Researcher: The site on this Bacteroidales UDP-3-O-(3-hydroxymyristoyl)glucosamine N-acyltransferase is largely hydrophobic, with polar groups mixed in. How does an antibody cover the greasy parts without burying polar atoms that have no partner? Here are the target and the starting Fv, numbered sequentially along each chain.

Target: MEFTAPQIADFIQGTIVGDPSVKVKSFSKIEEGQPGTLSFLSNPKYNQYIYDCNASVILVNKDFEPEKEVKGTLIKVENAY

Starting Fv: VH: EVQLQQSGPELEKPGASVKISCKASGYTLTLSKMNWVKQSNGKSLEWIGNIFPELGLKSYNQKFKGRATLTVDKSSSTAYMQLKSLTSEDSAVYYCARDLDLIPSMAYWGQGTTLTVSS VL: DIQMTQSPASLSASVGETVTITCRASKNIEYGLAWYQQKQGKSPQLLVYNANNLAEGVPSRFSGSGSGTQFSLKINSLQPEDFGSYYCQHTKGAVHTFGGGTKLEIK

Computed backbone of the complex, before any changes:
Amino acid sequence: MEFTAPQIADFIQGTIVGDPSVKVKSFSKIEEGQPGTLSFLSNPKYNQYIYDCNASVILVNKDFEPEKEVKGTLIKVENAY
Amino acid sequence: EVQLQQSGPELEKPGASVKISCKASGYTLTLSKMNWVKQSNGKSLEWIGNIFPELGLKSYNQKFKGRATLTVDKSSSTAYMQLKSLTSEDSAVYYCARDLDLIPSMAYWGQGTTLTVSS
Amino acid sequence: DIQMTQSPASLSASVGETVTITCRASKNIEYGLAWYQQKQGKSPQLLVYNANNLAEGVPSRFSGSGSGTQFSLKINSLQPEDFGSYYCQHTKGAVHTFGGGTKLEIK
Repeated sequence: MEFTAPQIADFIQGTIVGDPSVKVKSFSKIEEGQPGTLSFLSNPKYNQYIYDCNASVILVNKDFEPEKEVKGTLIKVENAY
Repeated sequence: EVQLQQSGPELEKPGASVKISCKASGYTLTLSKMNWVKQSNGKSLEWIGNIFPELGLKSYNQKFKGRATLTVDKSSSTAYMQLKSLTSEDSAVYYCARDLDLIPSMAYWGQGTTLTVSS
Repeated sequence: DIQMTQSPASLSASVGETVTITCRASKNIEYGLAWYQQKQGKSPQLLVYNANNLAEGVPSRFSGSGSGTQFSLKINSLQPEDFGSYYCQHTKGAVHTFGGGTKLEIK
């Protein structure tokens, strides 16, 4: 089963940043993100993994500010940690 | 399979508080929310609220906001619903129910917990 | 808040008949609707999610349809085990609301 970024954002009441047309089928850890997967970046300890993460959608805290380009679409959520 | 086991029946007086537990076991659903549902007299269903355990995100039906509190202990895979300032109208069966991953539809239900509030 | 109007409140039918239960949402909820079945003395069970997807293990004689504000649950060729109560629930956004329910009884 596939999910679009808008469907995920509605599920978690998040805000999409980036391409809203991306789709995901499964979960992956932020350090092992693959195309077509959804990853969480909730613990700031793991912030550095986001820049090499290939997940199509990454859930981040609403206050997260990327320092460089991120490959996937971000969905900003309250209380991501 | 995911299984949800709720705590046993509760008998309380008006004005008291109650805390109902819901322990999850079986295959882990990491992208799903735990919901709480009230059923009065075996008829109408009322959604109380849900919690997304991974992020701690909570949502409440306005009718229960301020009286219901949803929490999760991830280490024990147990969700809790606390309801305070009880009245006789709170007498009902309460269910926990878990969504499918990323689908806000309750696929897995606990057995229900009967709450009786009487003076 | 989004209000759900479910009809009929009760319905009598015979084994082998086809029945339809409807739900109307007060606002556009796209495909964000679920259907549940509850048999006497048991917990509810999911039948349909996202308006038209059958849950795992649900017989194909059940079908959901609709989008926007008008939704239906259809049960073809009723079986004895189908009698009980049915509920719709909207699932759009943060707050989710049930319809009033339909009691399906044997005629």

Modeller: All structures and binding outcomes here are computed, not measured. Initially, heavy Leu31 and Phe52 cover the area around target Phe40, on a strand. Heavy CDR-H3 meets target Met1 and Phe3 and the helix bearing Ile8 and Phe11, while light CDR-L3 reaches target Asp10 and Gln13. Each step is compared with the baseline, the best design so far.

Researcher: What does heavy K33R, in CDR-H1, do?

Modeller: It gives a predicted loss. Lys33 lies against target Phe11 and hydrogen-bonds to its backbone and to target Gln13. Arginine keeps the charge, but the variant has no reliable pose, so its broader tip may not fit these surroundings.

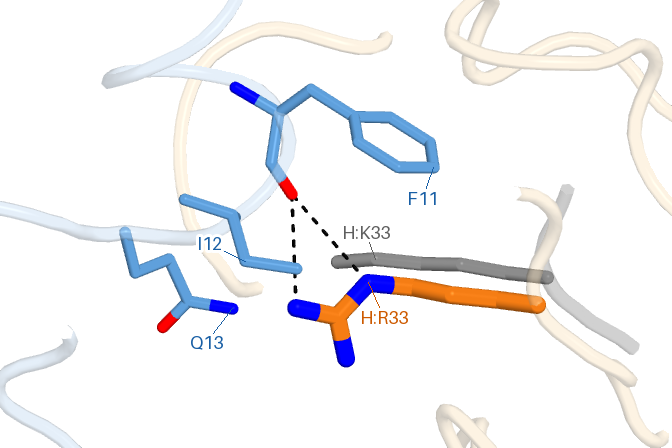
Heavy K33R beside target Phe11, Ile12 and Gln13, with the old side chain gray, the new one orange and target residues blue. Here and below, any dashes link polar atoms that lie close in one sampled model; only those that persist from model to model count as bonds in the text.

Researcher: And heavy F52L/D99T, in CDR-H2 and CDR-H3?

Modeller: A large predicted loss. Phe52 spans target Phe11, Ile12 and Phe40, while Asp99 only grazes Phe11. Leucine may cover too little, but the complex is uncertain and either mutation could be responsible.

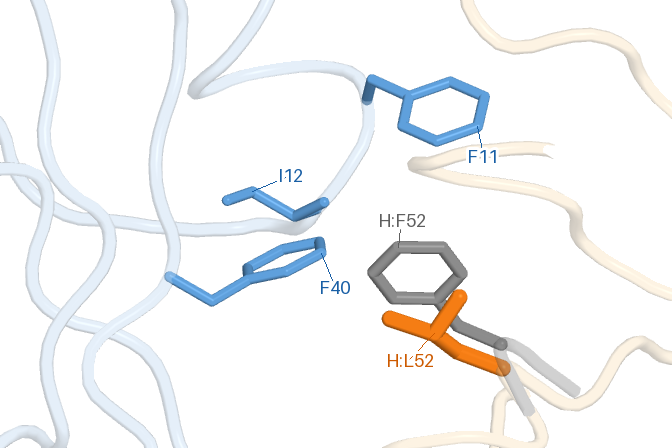
Heavy F52L near target Phe11, Ile12 and Phe40, with the variant overlaid on the earlier pose.

Researcher: What about combining heavy K33R/D99T?

Modeller: That pair brings a predicted gain and becomes the baseline. Arg33 keeps the contact and backbone hydrogen bond with target Phe11, although both it and light Gly93 lose their bonds to target Gln13. Thr99 still only skims Phe11, so contacts don't explain the gain. Since K33R alone loses, removing the charge at heavy 99 may let arginine settle differently.

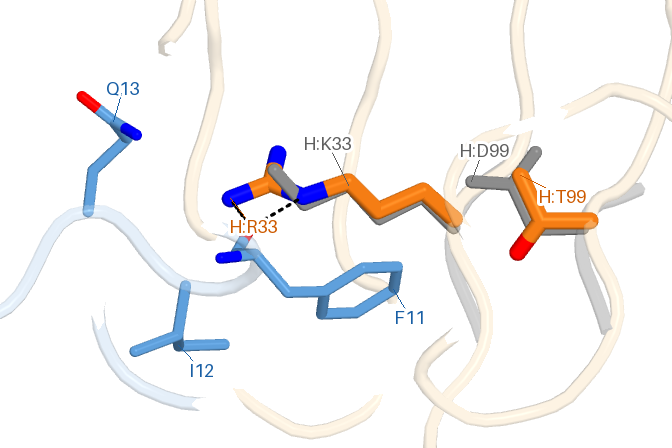
Heavy K33R/D99T with target Phe11, Ile12 and Gln13.

Researcher: How does heavy G56M/L102F with light G93S fare?

Modeller: The predicted loss is large, with no dependable pose. Heavy Leu102 sits among target Phe3, Ile8 and Phe11. Heavy Gly56 brushes target Ala80, and light Gly93 makes a backbone hydrogen bond to target Asp10. Replacing glycines can strain loops, but no mutation is isolated here.

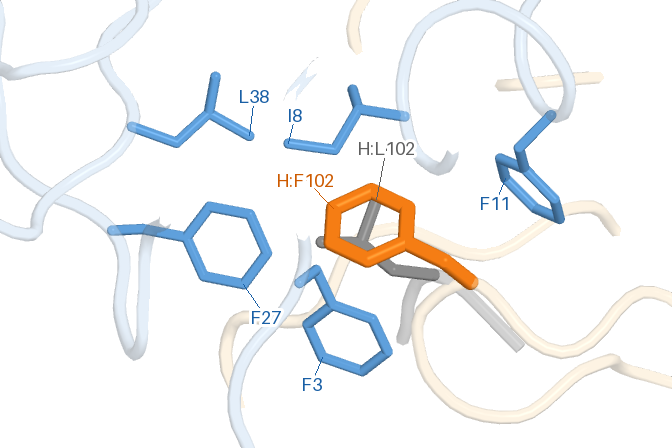
Heavy L102F among target Phe3, Ile8, Phe11, Phe27 and Leu38.

Researcher: What happens with heavy E54L/L55W, in CDR-H2?

Modeller: The prediction is essentially unchanged, so the baseline stays. Leu54 meets target Phe40 as glutamate does. Trp55 lies firmly against target Phe40, Ser42, Leu59, Val77 and Ala80, which leucine only skims. Other heavy residues gain contacts, but heavy Phe52 leaves target Phe40. The added contact may be offset by that rearrangement.

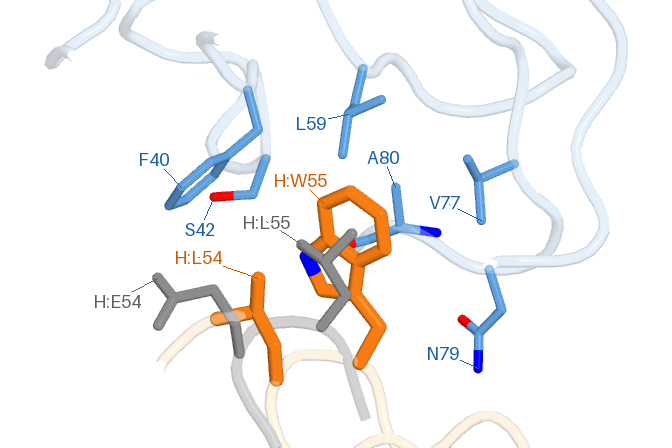
Heavy E54L/L55W near target Phe40, Ser42, Leu59, Val77, Asn79 and Ala80.

Researcher: And heavy T99V/I103Y, both in CDR-H3?

Modeller: They produce a large predicted loss. Ile103 rests on target Met1 and Phe3, where tyrosine may be too bulky. Valine also removes the hydroxyl of Thr99. The variant's placement is too uncertain to tell which matters.

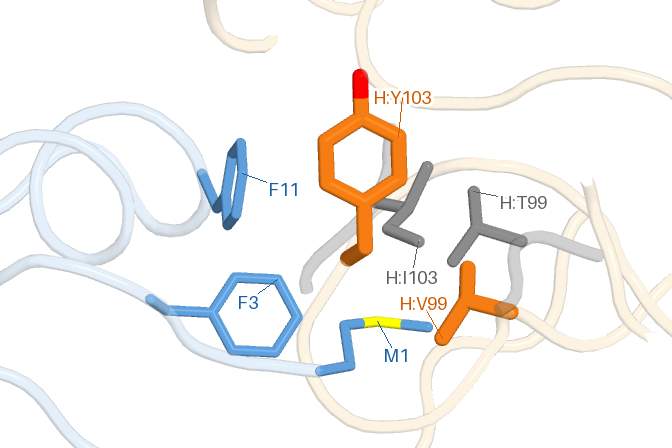
Heavy T99V/I103Y beside target Met1, Phe3 and Phe11.

Researcher: What does light K92H/A94Y do in CDR-L3?

Modeller: Predicted binding suffers a large loss. Tyr94 adds a hydrogen bond to target Gln13, which alanine only touches, and His92 loses lysine's faint contact with target Asp10. The pose shifts: despite some new contacts, heavy Leu31 leaves target Phe40, heavy Leu57 leaves target Glu78, and heavy Leu102 leaves target Ile8. The new bond apparently cannot repay that disruption.

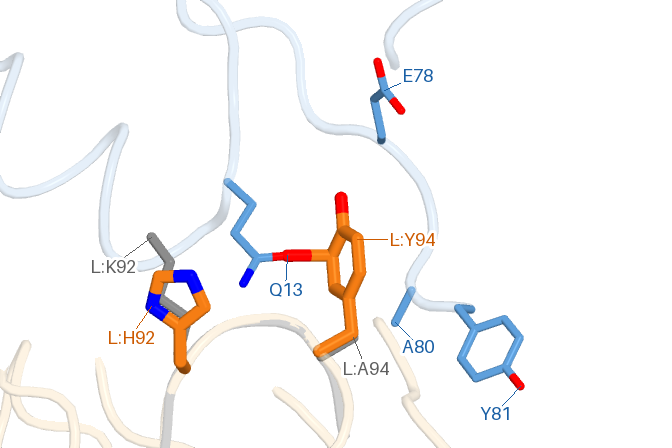
Light K92H/A94Y with target Gln13, Glu78, Ala80 and Tyr81, the old binder overlaid on the new pose.

Researcher: How about heavy R33W with light K92Q?

Modeller: A large loss is predicted. Heavy Trp33 touches target Phe11 and Ile12 but lacks arginine's backbone hydrogen bond, while light Gln92 stays marginal at target Asp10. Heavy Phe52 also slips off target Phe11, and heavy Ile103 off target Met1. Hydrophobic bulk seems a poor substitute for that polar anchor, though the mutations aren't separated.

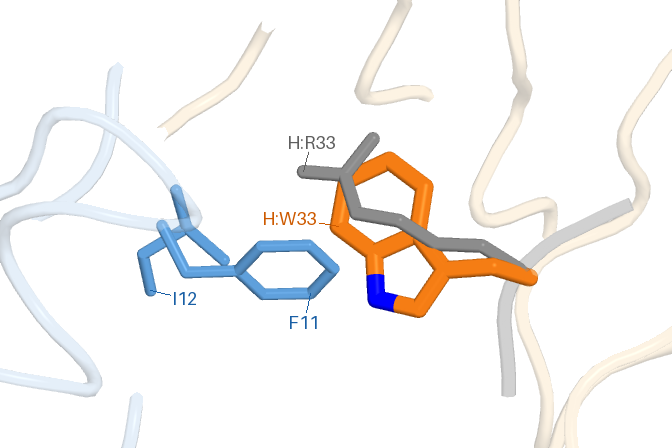
Heavy R33W beside target Phe11 and Ile12, the old binder overlaid on the new pose.

Researcher: And heavy G56W/L102I with light K92N?

Modeller: This gives a large predicted loss and no trustworthy arrangement. Tryptophan may crowd the CDR-H2 loop near target Ala80, and isoleucine branches closer to the backbone than heavy Leu102, perhaps fitting less well against target Phe3, Ile8 and Phe11. The light mutation's share is unknown.

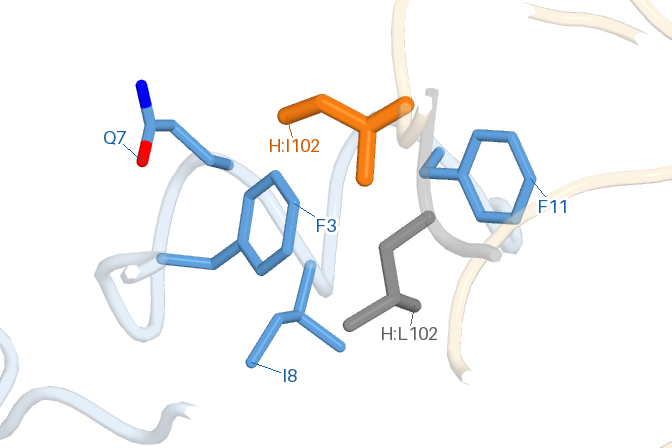
Heavy L102I near target Phe3, Gln7, Ile8 and Phe11.

Researcher: What comes of heavy L31K/L57G with light A94K?

Modeller: A large predicted loss, with the binding mode unresolved. Heavy Leu31 lies against target Leu38 and Phe40, where burying a charge should be costly. Glycine removes the side chain that heavy Leu57 sets against target Ile12 and Glu78, and light Lys94 adds bulk near target Gln13. Any of these could contribute.

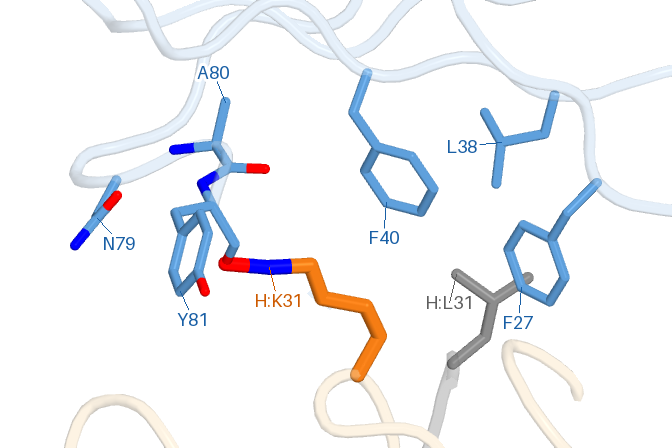
Heavy L31K with target Phe27, Leu38, Phe40, Asn79, Ala80 and Tyr81.

Researcher: What about heavy F52R by itself?

Modeller: That single mutation causes a large predicted loss. Phe52 is surrounded by target Phe11, Ile12 and Phe40, and the arginine variant finds no convincing pose. Those nonpolar side chains probably offer too little in return for stripping water from a charge.

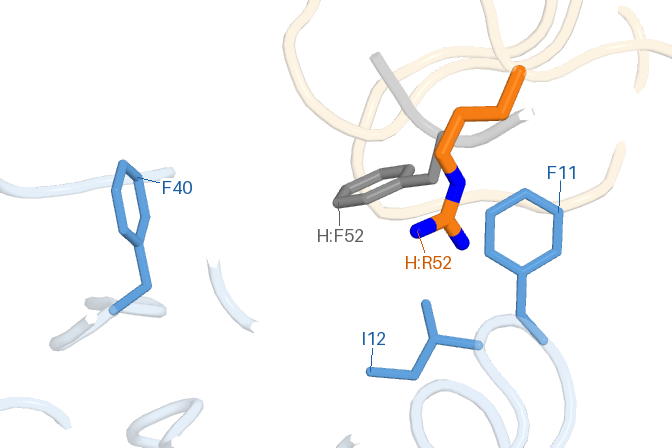
Heavy F52R among target Phe11, Ile12 and Phe40.

Researcher: And heavy L57I/D101S?

Modeller: The prediction shows a large loss. Leu57 meets target Ile12 and Glu78, while Asp101 only brushes target Phe3. Altered branching or a lost charge might reshape these loops, but with no credible pose, contacts offer no explanation.

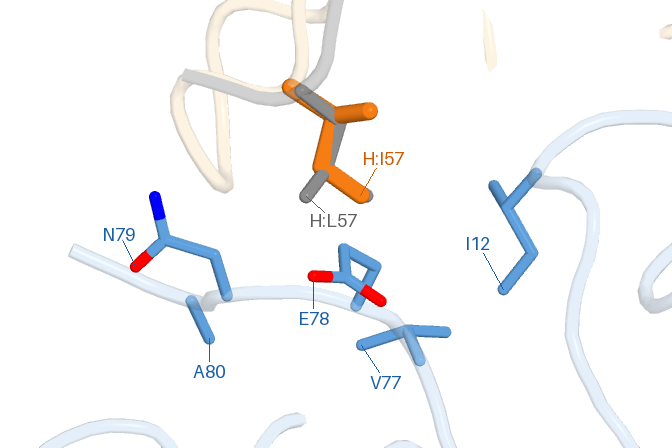
Heavy L57I near target Ile12, Val77, Glu78, Asn79 and Ala80.

Researcher: How does heavy T30Y/E54W do?

Modeller: It amounts to a large predicted loss. Tyr30 reaches target Phe27 and Phe40, where threonine hardly makes contact, and Trp54 keeps glutamate's contact with Phe40. Elsewhere, heavy Ile103 comes away from target Met1 and Phe3, and heavy Leu57 from target Glu78. The rings may win local contact at the expense of the wider fit.

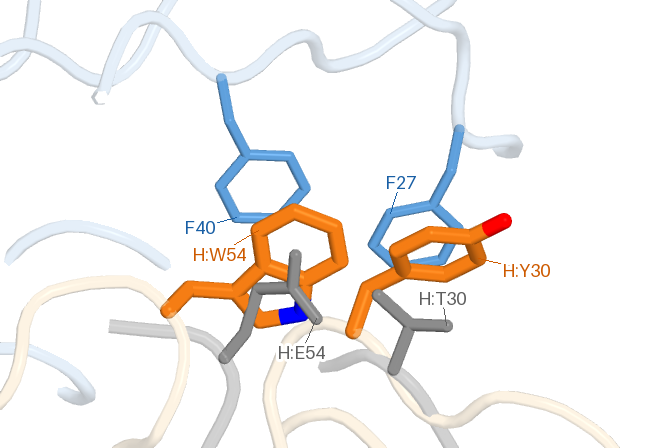
Heavy T30Y/E54W beside target Phe27 and Phe40.

Researcher: What about heavy S32P/L102Y with light A94V?

Modeller: The result is a large predicted loss, with the complex poorly defined. Proline constrains CDR-H1 where heavy Ser32 grazes target Phe11, and heavy Tyr102 could bury a hydroxyl among target Phe3, Ile8 and Phe11. Light Val94 adds branching near target Gln13. Their effects can't be separated.

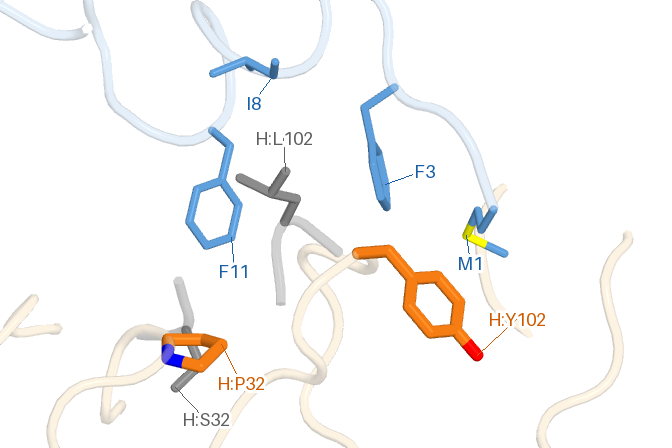
Heavy S32P/L102Y with target Met1, Phe3, Ile8 and Phe11, the variant overlaid on the earlier pose.

Researcher: And heavy L31W, in CDR-H1?

Modeller: It yields a predicted gain and becomes the baseline. Leucine touches target Leu38 and Phe40, whereas tryptophan spans target Phe27, Phe40 and Leu59. Heavy Leu55 now settles against target Phe40, Val77 and Asn79, as heavy Phe52 and Glu54 leave Phe40. The broad indole ring probably fills this hydrophobic area better.

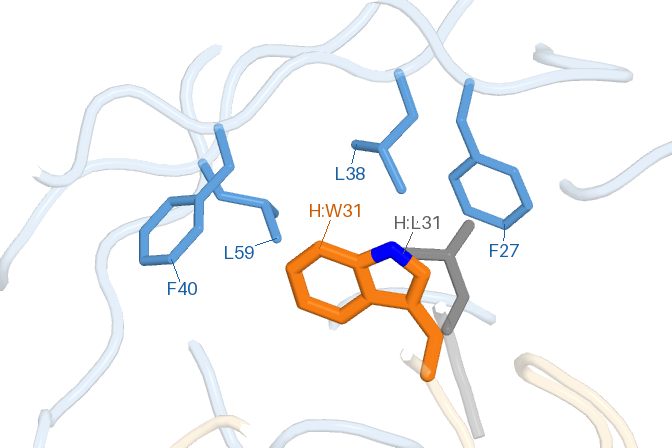
Heavy L31W among target Phe27, Leu38, Phe40 and Leu59.

Researcher: What does restoring lysine, heavy R33K, do?

Modeller: It leads to a large predicted loss. Lysine keeps both the contact and the backbone hydrogen bond with target Phe11, so local contacts don't explain it. CDR-H2 rearranges: heavy Leu55 and Leu57 engage target Ile12, Leu57 leaves target Glu78, and heavy Pro53 loses a backbone hydrogen bond to target Tyr81. Arginine's value seems to depend on its surroundings, since it loses with heavy Asp99 but is favored here with Thr99.

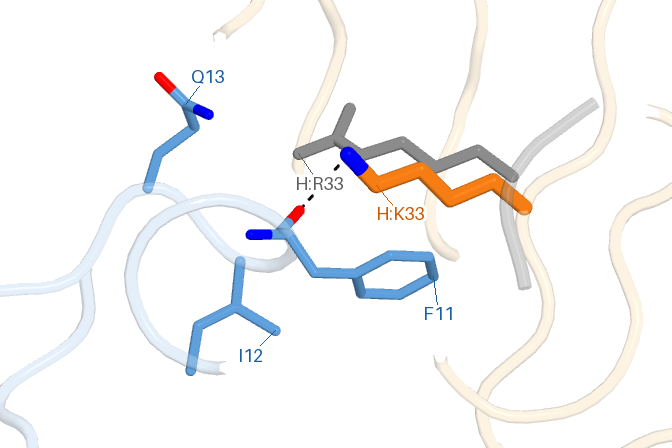
Heavy R33K beside target Phe11, Ile12 and Gln13.

Researcher: And heavy F52I/L57Q/L102F?

Modeller: Together they give a predicted gain and are carried forward. Ile52 keeps target Ile12 but gives up Phe11. Gln57 replaces leucine's contact at target Glu78 with hydrogen bonds to the backbone of Ile12 and Glu78. Phe102 retains target Phe3, Ile8, Phe11 and Phe27 and adds Leu38. Heavy Gly56 and framework Lys74 also engage target Tyr81.

Satisfying backbone groups and filling hydrophobic space are both plausible benefits, but no mutation earns the credit alone. L102F also appears in an earlier losing combination, so context matters.

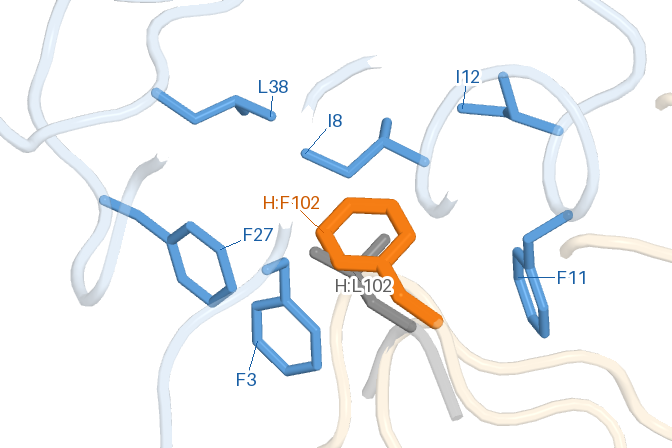
Heavy L102F among target Phe3, Ile8, Phe11, Ile12, Phe27 and Leu38.

Researcher: Which design is best overall?

Modeller: The one carrying heavy L31W/K33R/F52I/L57Q/D99T/L102F, with the light chain unchanged. It shows a large predicted gain over the start, and its interface is confidently modelled.

Final Fv: VH: EVQLQQSGPELEKPGASVKISCKASGYTLTWSRMNWVKQSNGKSLEWIGNIIPELGQKSYNQKFKGRATLTVDKSSSTAYMQLKSLTSEDSAVYYCARTLDFIPSMAYWGQGTTLTVSS VL: DIQMTQSPASLSASVGETVTITCRASKNIEYGLAWYQQKQGKSPQLLVYNANNLAEGVPSRFSGSGSGTQFSLKINSLQPEDFGSYYCQHTKGAVHTFGGGTKLEIK

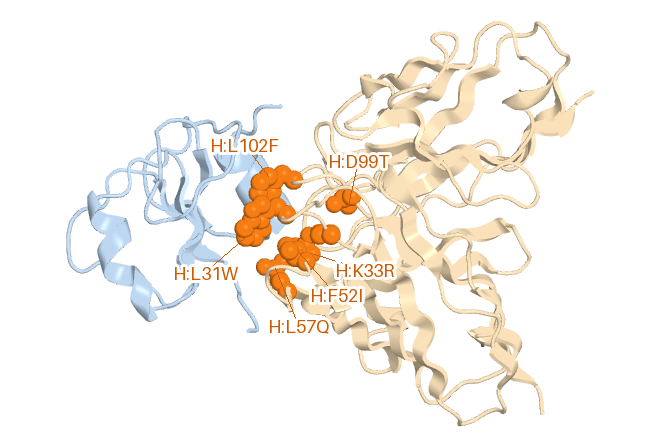
The final complex, with the target pale blue, the binder pale orange and side chains that differ from the start as orange spheres.

Researcher: So what does this target want from a binder?

Modeller: The predictions favor a hydrophobic core with well-placed polar anchors. Heavy 31 suits tryptophan, covering target Ile12, Phe27, Phe40 and Leu59. Heavy 52 suits a nonpolar side chain against target Ile12, with heavy Leu55 nearby on Phe40 and Val77. In the best combination, heavy Phe102 fills the space around target Phe3, Ile8 and Phe11, while heavy Ile103 covers Met1 and Phe3.

The favored anchors address the target's backbone: heavy Arg33, paired with Thr99, at Phe11, and heavy Gln57 at Ile12 and Glu78.

The predictions disfavor arginine at heavy 52 and changing heavy 33 without regard to 99. With less certainty, since those mutations come in groups, they discourage charge at heavy 31, tyrosine at heavy 102 or 103, and enlarging heavy Gly56 or light Gly93 and Ala94. Above all, they warn against bulk that adds contact in one place while displacing it in another.